Researcher: The target is a secreted Streptomyces protein: MALLTASGLFALAAPADAHAAAGCSGRKVRTLPFSTGTLHVYRQGRYVCAVTLAENPGRERTMSASVQARGHRPVARKGKRTHRIGTPLVYAGHRCVRVAGEVGGGSTSSGWILC

The starting design is a 94-residue minibinder: MIELLREFLERYAGSPDKAATAKEIFAFLAPRDKRLPKIMFDILYGYAEENGASQEEYVALAEAYFAANPGDDDEDDEDDYELAEELYREIRAQ

Predicted structure:
Amino acid sequence: MALLTASGLFALAAPADAHAAAGCSGRKVRTLPFSTGTLHVYRQGRYVCAVTLAENPGRERTMSASVQARGHRPVARKGKRTHRIGTPLVYAGHRCVRVAGEVGGGSTSSGWILC
Amino acid sequence: MIELLREFLERYAGSPDKAATAKEIFAFLAPRDKRLPKIMFDILYGYAEENGASQEEYVALAEAYFAANPGDDDEDDEDDYELAEELYREIRAQ
């Protein structure tokens, strides 16, 4: 059966892969530590992605991550998490970006970076 | 203007092929107005965020927009996304 050549079974049969890949991919280009966690910024071609990691994982806290390409609406994710929260890939092209991350009462943000 | 943006948002939201619909929207807007494609893009970003869009959907949306606006430069002093957010809220209020 030609359908048996779909290697996607391994990629799809691994929910842990989705769990492990819930963060960003590509080259890590910035690390912004703060009191309750760390914001990591990744670049993949023209796209930027940010993931906020909790310093003290296992405790459920409100967490957020955001990426804003200059002149466009910020793209953000927010919710209660124990370990991490990440944005989708956000198209930045040639634009600078501004990023932010939050874990509980601690937060960080950048100015315009990756110009 | 709001009625056009509302129609496009509704078309996108109900579309079985959002990538193709986004391309059609931006192909319509780009030759007719220099700011509406960017405003519409930010409206669709807001919709995508509120509806838990996949990374694939975000990428397809961005590809459709930037194909219609290659080499976009944001030396603009005004912050057009605030207008897009205001319009999106107005459209959502119906």
């Amino acid at each position: 059966m030609a359908l048996l050549t779909a290697s996607g079974l391994f990629a799809l049969a691994a929910p842990a892969d989705a769990h492990a890949a819930a963060g960003c991919s590509g080259r890590k280009v910035r690390t912004l530590p703060f009191s309750t966690g760390t914001l990591h910024v990744y670049r993949q071609g023209r796209y930027v992605c940010a993931v906020t990691l909790a310093e003290n994982p296992g405790r459920e806290r409100t967490m957020s991550a955001s990426v804003q390409a200059r002149g466009h609406r910020p793209v953000a994710r927010k919710g209660k998490r124990t370990h991490r929260i990440g944005t989708p890939l956000v198209y930045a092209g040639h634009r600078c970006v501004r990023v932010a991350g939050e874990v509980g009462g601690g937060s960080t943000s950048s100015g315009w970076i990756l110009c | 203007m709001i009625e056009l943006l509302r129609e496009f948002l509704e078309r996108y939201a109900g579309s079985p092929d959002k990538a193709a619909t986004a391309k059609e929207i931006f192909a319509f807007l780009a030759p007719r107005d220099k700011r509406l494609p960017k405003i519409m893009f930010d409206i669709l970003y807001g919709y995508a965020e509120e509806n838990g869009a996949s990374q694939e959907e975000y990428v397809a949306l961005a590809e459709a927009y930037f194909a219609a606006n290659p080499g976009d430069d944001d030396e603009d002093d005004e912050d057009d996304y605030e207008l897009a957010e205001e319009l999106y809220r107005e459209i959502r209020a119906q």

Where do they meet?

Modeller: Binder helices 3 and 5 meet the target's Gly71 to Arg77 stretch, while helix 4 covers target Tyr47, Pro88, Leu89 and Tyr91. An acidic binder loop reaches target Arg95. All structures and binding changes here are computed, not measured. Residues are the binder's unless marked as the target's.

Researcher: Phe66 rests on target Tyr91, and Asp74 grazes target Arg95. Does binding survive alanine in place of Phe66 and glutamine in place of Asp74?

Modeller: No, predicted binding weakens sharply, with no reliable pose. Lost cover on the target tyrosine may contribute.

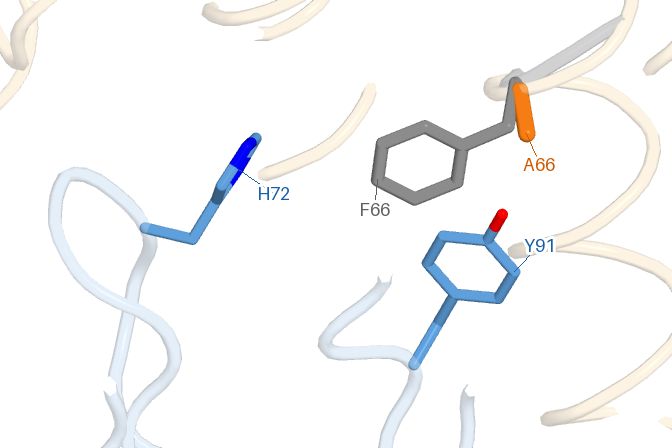
Alanine in place of Phe66, overlaid near target His72 and Tyr91, with the old side chain gray, the new orange and the target blue. Dashes in these pictures mark polar contacts in a single prediction; a bond that most other predictions lack is treated as absent in the text.

Researcher: Tyr45 touches target Val75, and Tyr58 target Val75 and Pro88. How would glutamine in place of Tyr45, leucine in place of Tyr58 and valine in place of Phe66 change the interaction?

Modeller: It is predicted to strengthen, making this the best design so far. Gln45, Leu58 and Val66 touch target Val75, Pro88 and Tyr91 respectively, so these positions apparently need no aromatic rings.

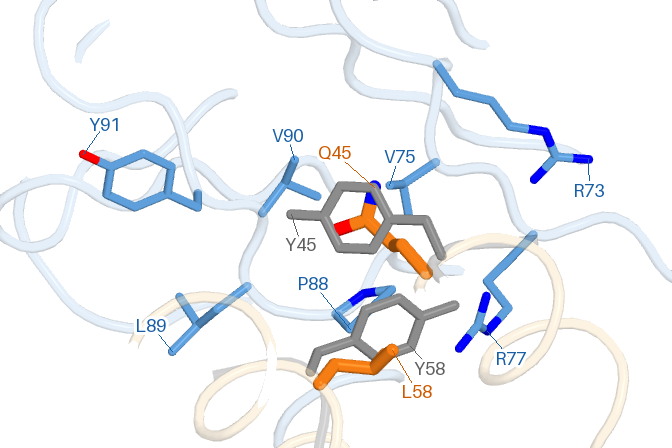
Leucine and glutamine in place of Tyr58 and Tyr45, near target Val75 and Pro88.

Researcher: In that design, Glu85 forms a salt bridge with target Arg73. Do methionine in place of Leu58 and arginine in place of Glu85 tighten binding?

Modeller: No; modelled binding is far weaker, with no dependable pose. The two arginines may repel.

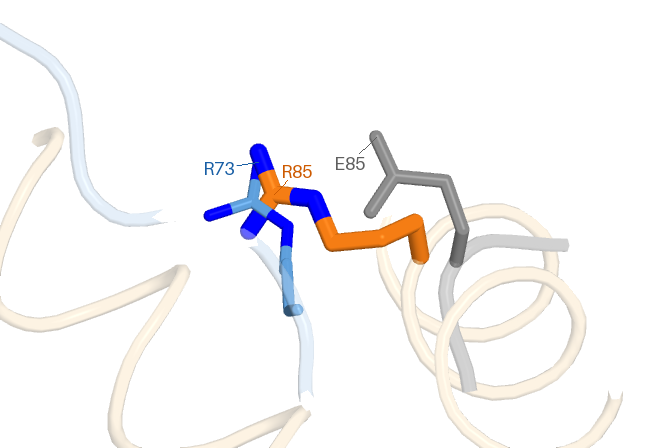
Arginine in place of Glu85, overlaid near target Arg73.

Researcher: Phe41 contacts target His72, and Glu78 brushes target Arg98 and Trp112. Does binding survive glutamine in place of Phe41 and lysine in place of Glu78?

Modeller: No, predicted binding falls steeply, leaving placement uncertain. Lost ring packing or positive charge near arginine could explain it.

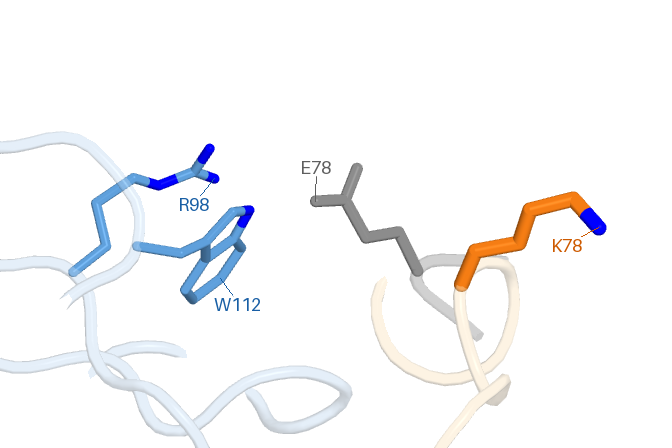
Lysine in place of Glu78, overlaid near target Arg98 and Trp112.

Researcher: Gln55 hydrogen-bonds to target Leu89's backbone, and Val59 touches target Tyr47. What would aspartate in place of Gln55, isoleucine in place of Val59 and phenylalanine in place of Glu85 do?

Modeller: They would greatly weaken predicted binding. No clear pose emerges, but phenylalanine cannot keep the salt bridge.

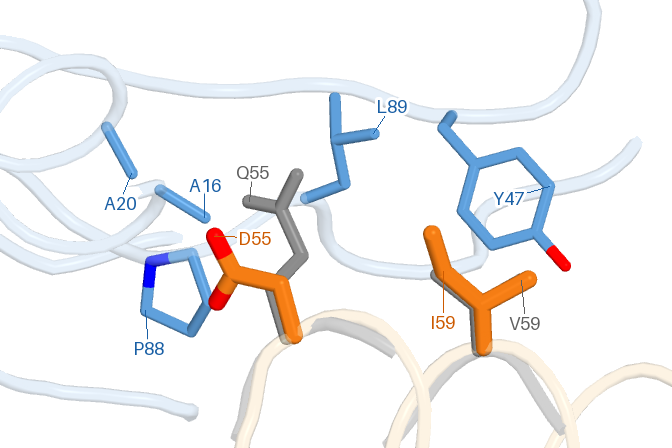
Aspartate and isoleucine in place of Gln55 and Val59, overlaid near target Tyr47 and Leu89.

Researcher: Asp76 lies against target Arg70. Does the mutant with tryptophan in place of Asp76 and aspartate in place of Glu85 bind more tightly?

Modeller: No; computed binding is far weaker and the pose unresolved. Tryptophan may crowd the loop, or the shorter acid may miss target Arg73.

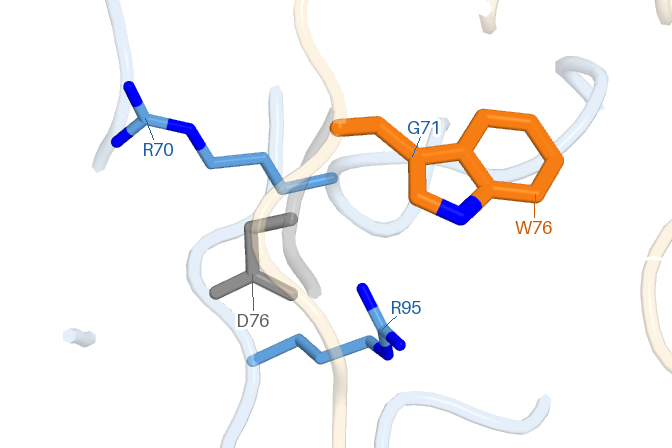
Tryptophan in place of Asp76, overlaid near target Arg70 and Arg95.

Researcher: Does binding survive histidine in place of Phe41 and glutamine in place of Glu85, opposite target His72 and Arg73?

Modeller: No, it weakens greatly in the prediction, without a settled pose. Similar shapes may not make up for lost hydrophobicity and charge.

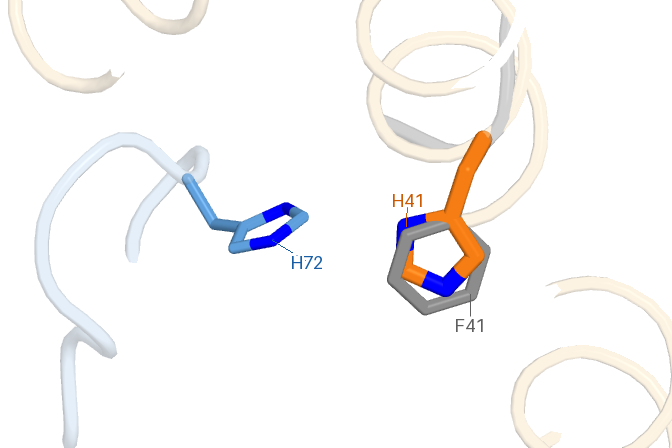
Histidine in place of Phe41, overlaid near target His72.

Researcher: Asp42 hydrogen-bonds to target His72 and Arg73, while the binder's Gly71 has no steady contact. How would glutamine in place of Asp42 and aspartate in place of Gly71 change the interaction?

Modeller: They would strengthen predicted binding, and both carry forward. Gln42 loses those bonds but still touches target His72; Phe41 gains target Tyr91, and Glu49 bridges to target Arg77. The helix may sit better, or the added acid may suit this arginine-rich site.

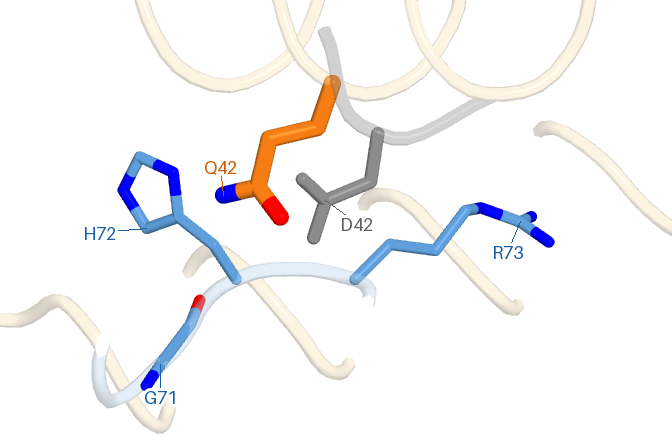
Glutamine in place of Asp42, near target His72 and Arg73.

Researcher: Asp72 now bonds to target Tyr91 and, like Asp77, pairs with target Arg95. Do isoleucine in place of Gln55, leucine in place of Asp72 and glutamate in place of Asp77 tighten binding?

Modeller: No; expected binding is far weaker, with no trustworthy pose. One possible cause is that isoleucine cannot supply Gln55's hydrogen bond.

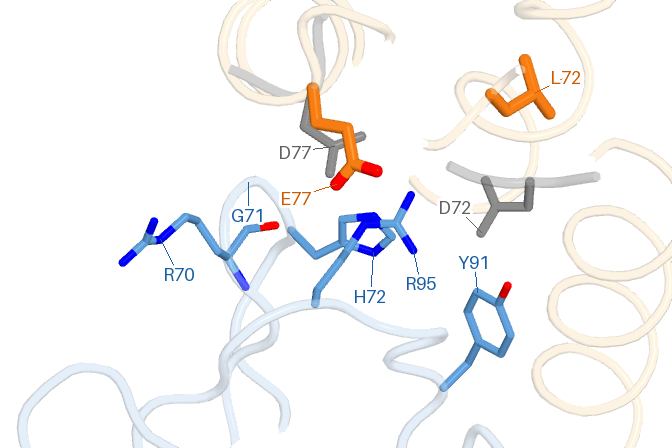
Glutamate and leucine in place of Asp77 and Asp72, overlaid near target Tyr91 and Arg95.

Researcher: Does binding survive aspartate in place of Gln42, beside target His72, with alanine in place of Asp72?

Modeller: Yes, predicted binding is about unchanged, and neither swap is kept. Asp42 regains its bond to target His72, and Ala72's backbone bonds to target Arg95, suggesting the acid at 72 is dispensable.

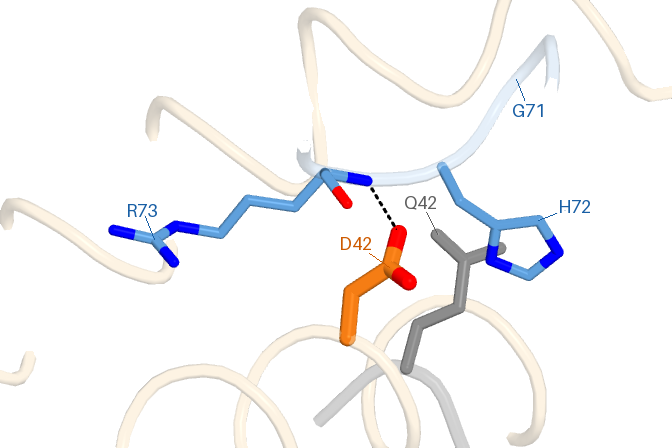
Aspartate in place of Gln42, near target His72 and Arg73.

Researcher: Glu63 hydrogen-bonds to target Tyr47. How would methionine in place of Gln55 and leucine in place of Glu63 affect binding?

Modeller: Modelled binding would drop sharply, with no firm placement. Losing helix 4's side-chain hydrogen bonds is a plausible cause.

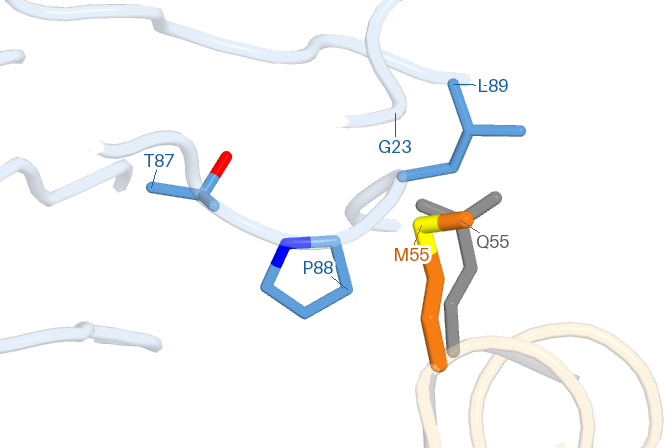
Methionine in place of Gln55, overlaid near target Pro88 and Leu89.

Researcher: Gly46 and Asp74 only skim target Arg73 and Arg95 respectively. Is binding tighter with alanine in place of Gly46 and glutamine in place of Asp74?

Modeller: No; it is predicted to be far weaker, with no reliable pose. Such faint contacts don't explain it.

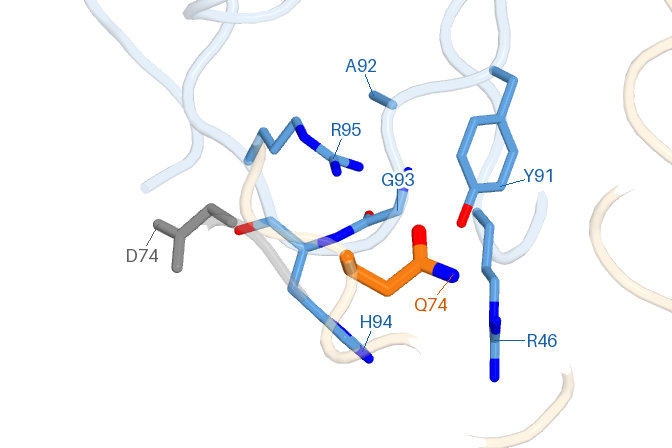
Glutamine in place of Asp74, overlaid near target His94 and Arg95.

Researcher: Tyr81 lies across target Gly71, His72 and Arg73. Does binding survive asparagine in place of Tyr81 and alanine in place of the salt-bridging Asp77?

Modeller: No, computed binding falls heavily and the pose is uncertain, perhaps because a broad ring and a charge pair disappear together.

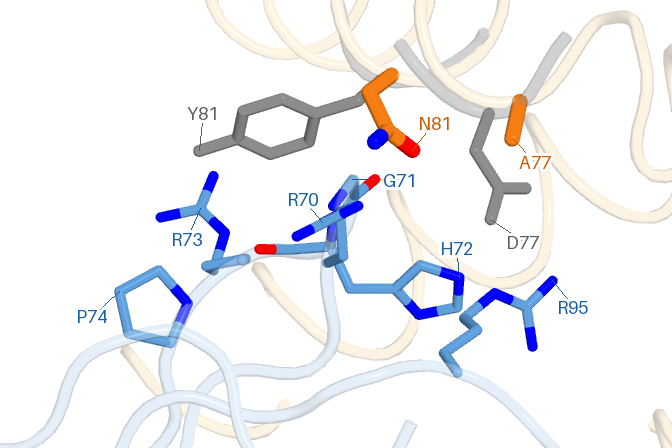
Asparagine and alanine in place of Tyr81 and Asp77, overlaid near target His72 and Arg95.

Researcher: What would isoleucine in place of both Gln55 and Tyr81 do, opposite target Leu89 and His72?

Modeller: It would greatly weaken predicted binding, leaving no convincing pose. A branched hydrocarbon probably mimics neither amide nor flat ring.

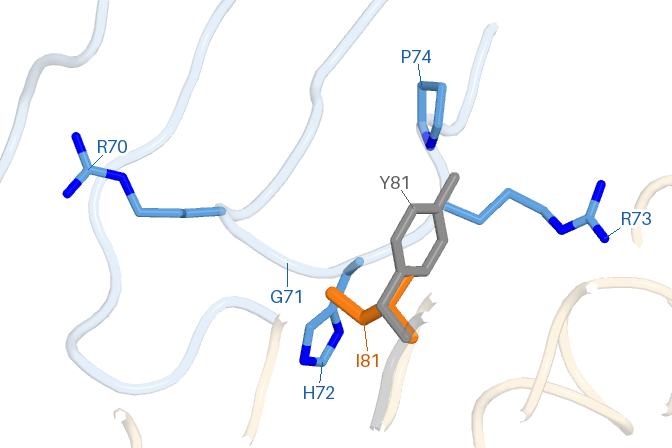
Isoleucine in place of Tyr81, overlaid near target His72 and Arg73.

Researcher: Ala53's backbone bonds to target Arg77. Do arginine in place of Ala53 and leucine in place of Glu63 tighten binding?

Modeller: No; modelled binding is far weaker and placement unclear. Charge repulsion or losing the bond to target Tyr47 could be responsible.

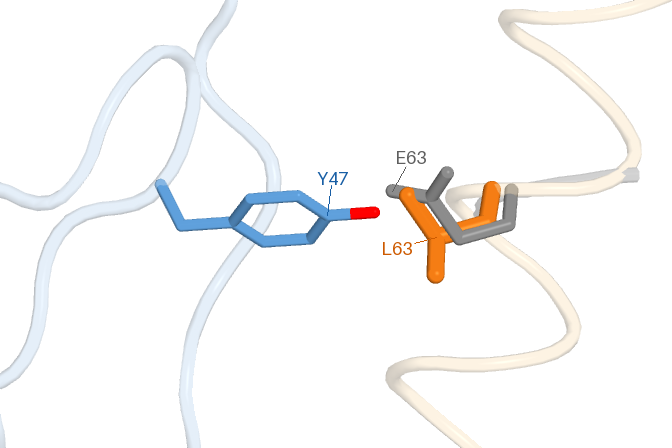
Leucine in place of Glu63, overlaid near target Tyr47.

Researcher: Glu49 contacts target Val75, Ala76 and Arg77. Does binding survive isoleucine in place of both Glu49 and Gln55, with tyrosine in place of Ala53?

Modeller: No, predicted binding weakens severely, without a dependable pose. Losing Gln55 is again a suspect, though never tested alone.

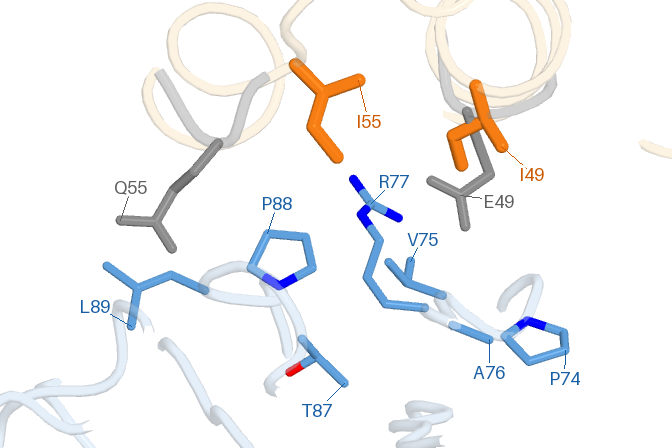
Isoleucine in place of Glu49 and Gln55, overlaid near target Val75 and Leu89.

Researcher: How would serine in place of Gln55, alanine in place of Glu63 and leucine in place of Glu85, the partners of target Leu89, Tyr47 and Arg73, change the interaction?

Modeller: It is predicted to weaken greatly. The binder shifts, Ser55 and Ala63 make no lasting contact, and Leu85 scarcely reaches target Arg73. The old polar groups probably help position it.

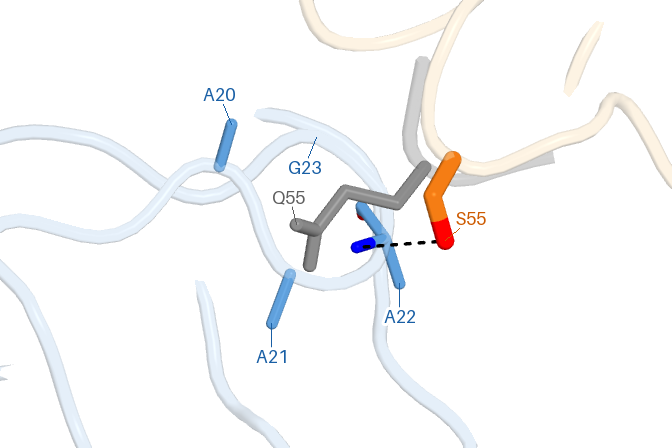
Serine in place of Gln55, with the old binder overlaid, near target Ala20 to Gly23.

Researcher: Asp73's backbone bonds to target Arg95. Is binding tighter with glutamate in place of Asp73 and isoleucine in place of Gln55?

Modeller: No; expected binding is far weaker, and the pose unresolved. Charge is preserved, pointing to the lost amide or the longer acid.

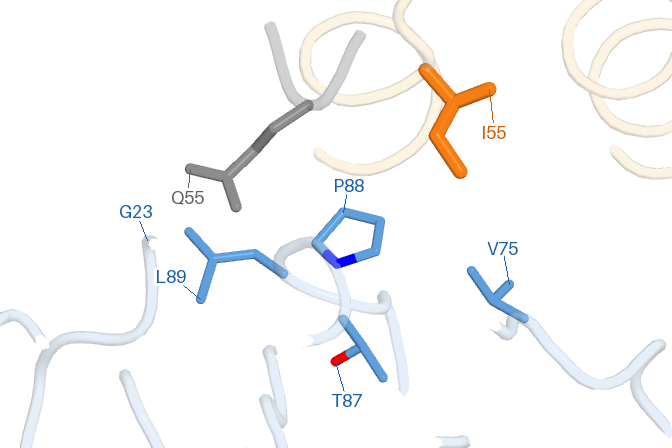
Isoleucine in place of Gln55, overlaid near target Pro88 and Leu89.

Researcher: Glu49 and Asp72 pair with target Arg77 and Arg95. Does binding survive isoleucine in place of Glu49 and alanine in place of Asp72?

Modeller: Yes, and predicted binding improves greatly, so both are kept. Ile49 sits against target Val75, Ala72's backbone bonds to target Tyr91 and Arg95, and Asp73 gains a salt bridge to target Arg46. Hydrophobic packing and a better-seated loop may both help; neither swap is isolated.

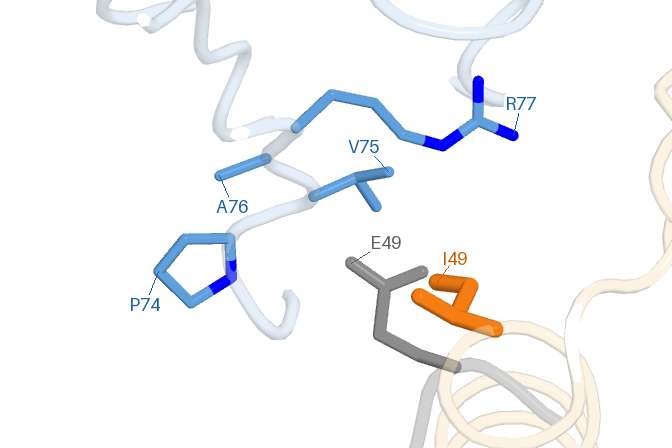
Isoleucine in place of Glu49, near target Val75 and Arg77.

Researcher: Which design is best overall?

Modeller: That last mutant, predicted to bind far better than the start, carries Gln42, Gln45, Ile49, Leu58, Val66, Asp71 and Ala72: MIELLREFLERYAGSPDKAATAKEIFAFLAPRDKRLPKIMFQILQGYAIENGASQEELVALAEAYVAANPDADDEDDEDDYELAEELYREIRAQ

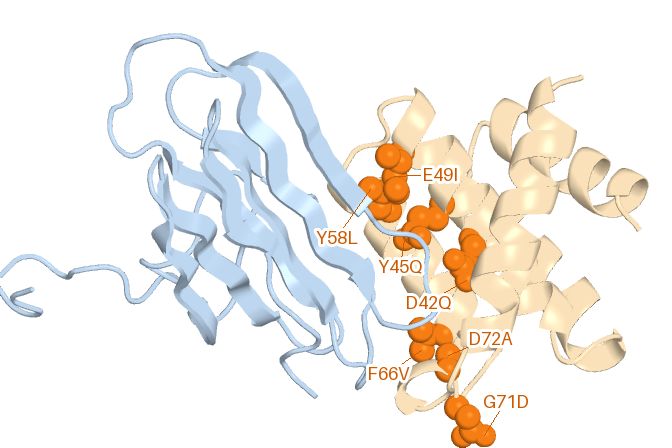
The final complex, target pale blue and binder pale orange, with side chains changed from the start as orange spheres.

Researcher: What does this target want from a binder?

Modeller: The predictions favor aromatic Phe41 and Tyr81 around target His72, and aliphatic side chains at 49, 58, 59 and 66 against target Val75, Pro88, Leu89 and Tyr91. They favor hydrogen bonds from Gln42 and Gln55 to the target backbone, and from Glu63 to target Tyr47. The loop suits a small residue at 72, with Asp73 and Asp77 facing target Arg46 and Arg95.

They argue against adding positive charge near the target's arginines, shrinking position 66 to alanine, or replacing Phe41, Gln55, Glu63, Asp74, Tyr81 or Glu85, although each warning rests on combined swaps.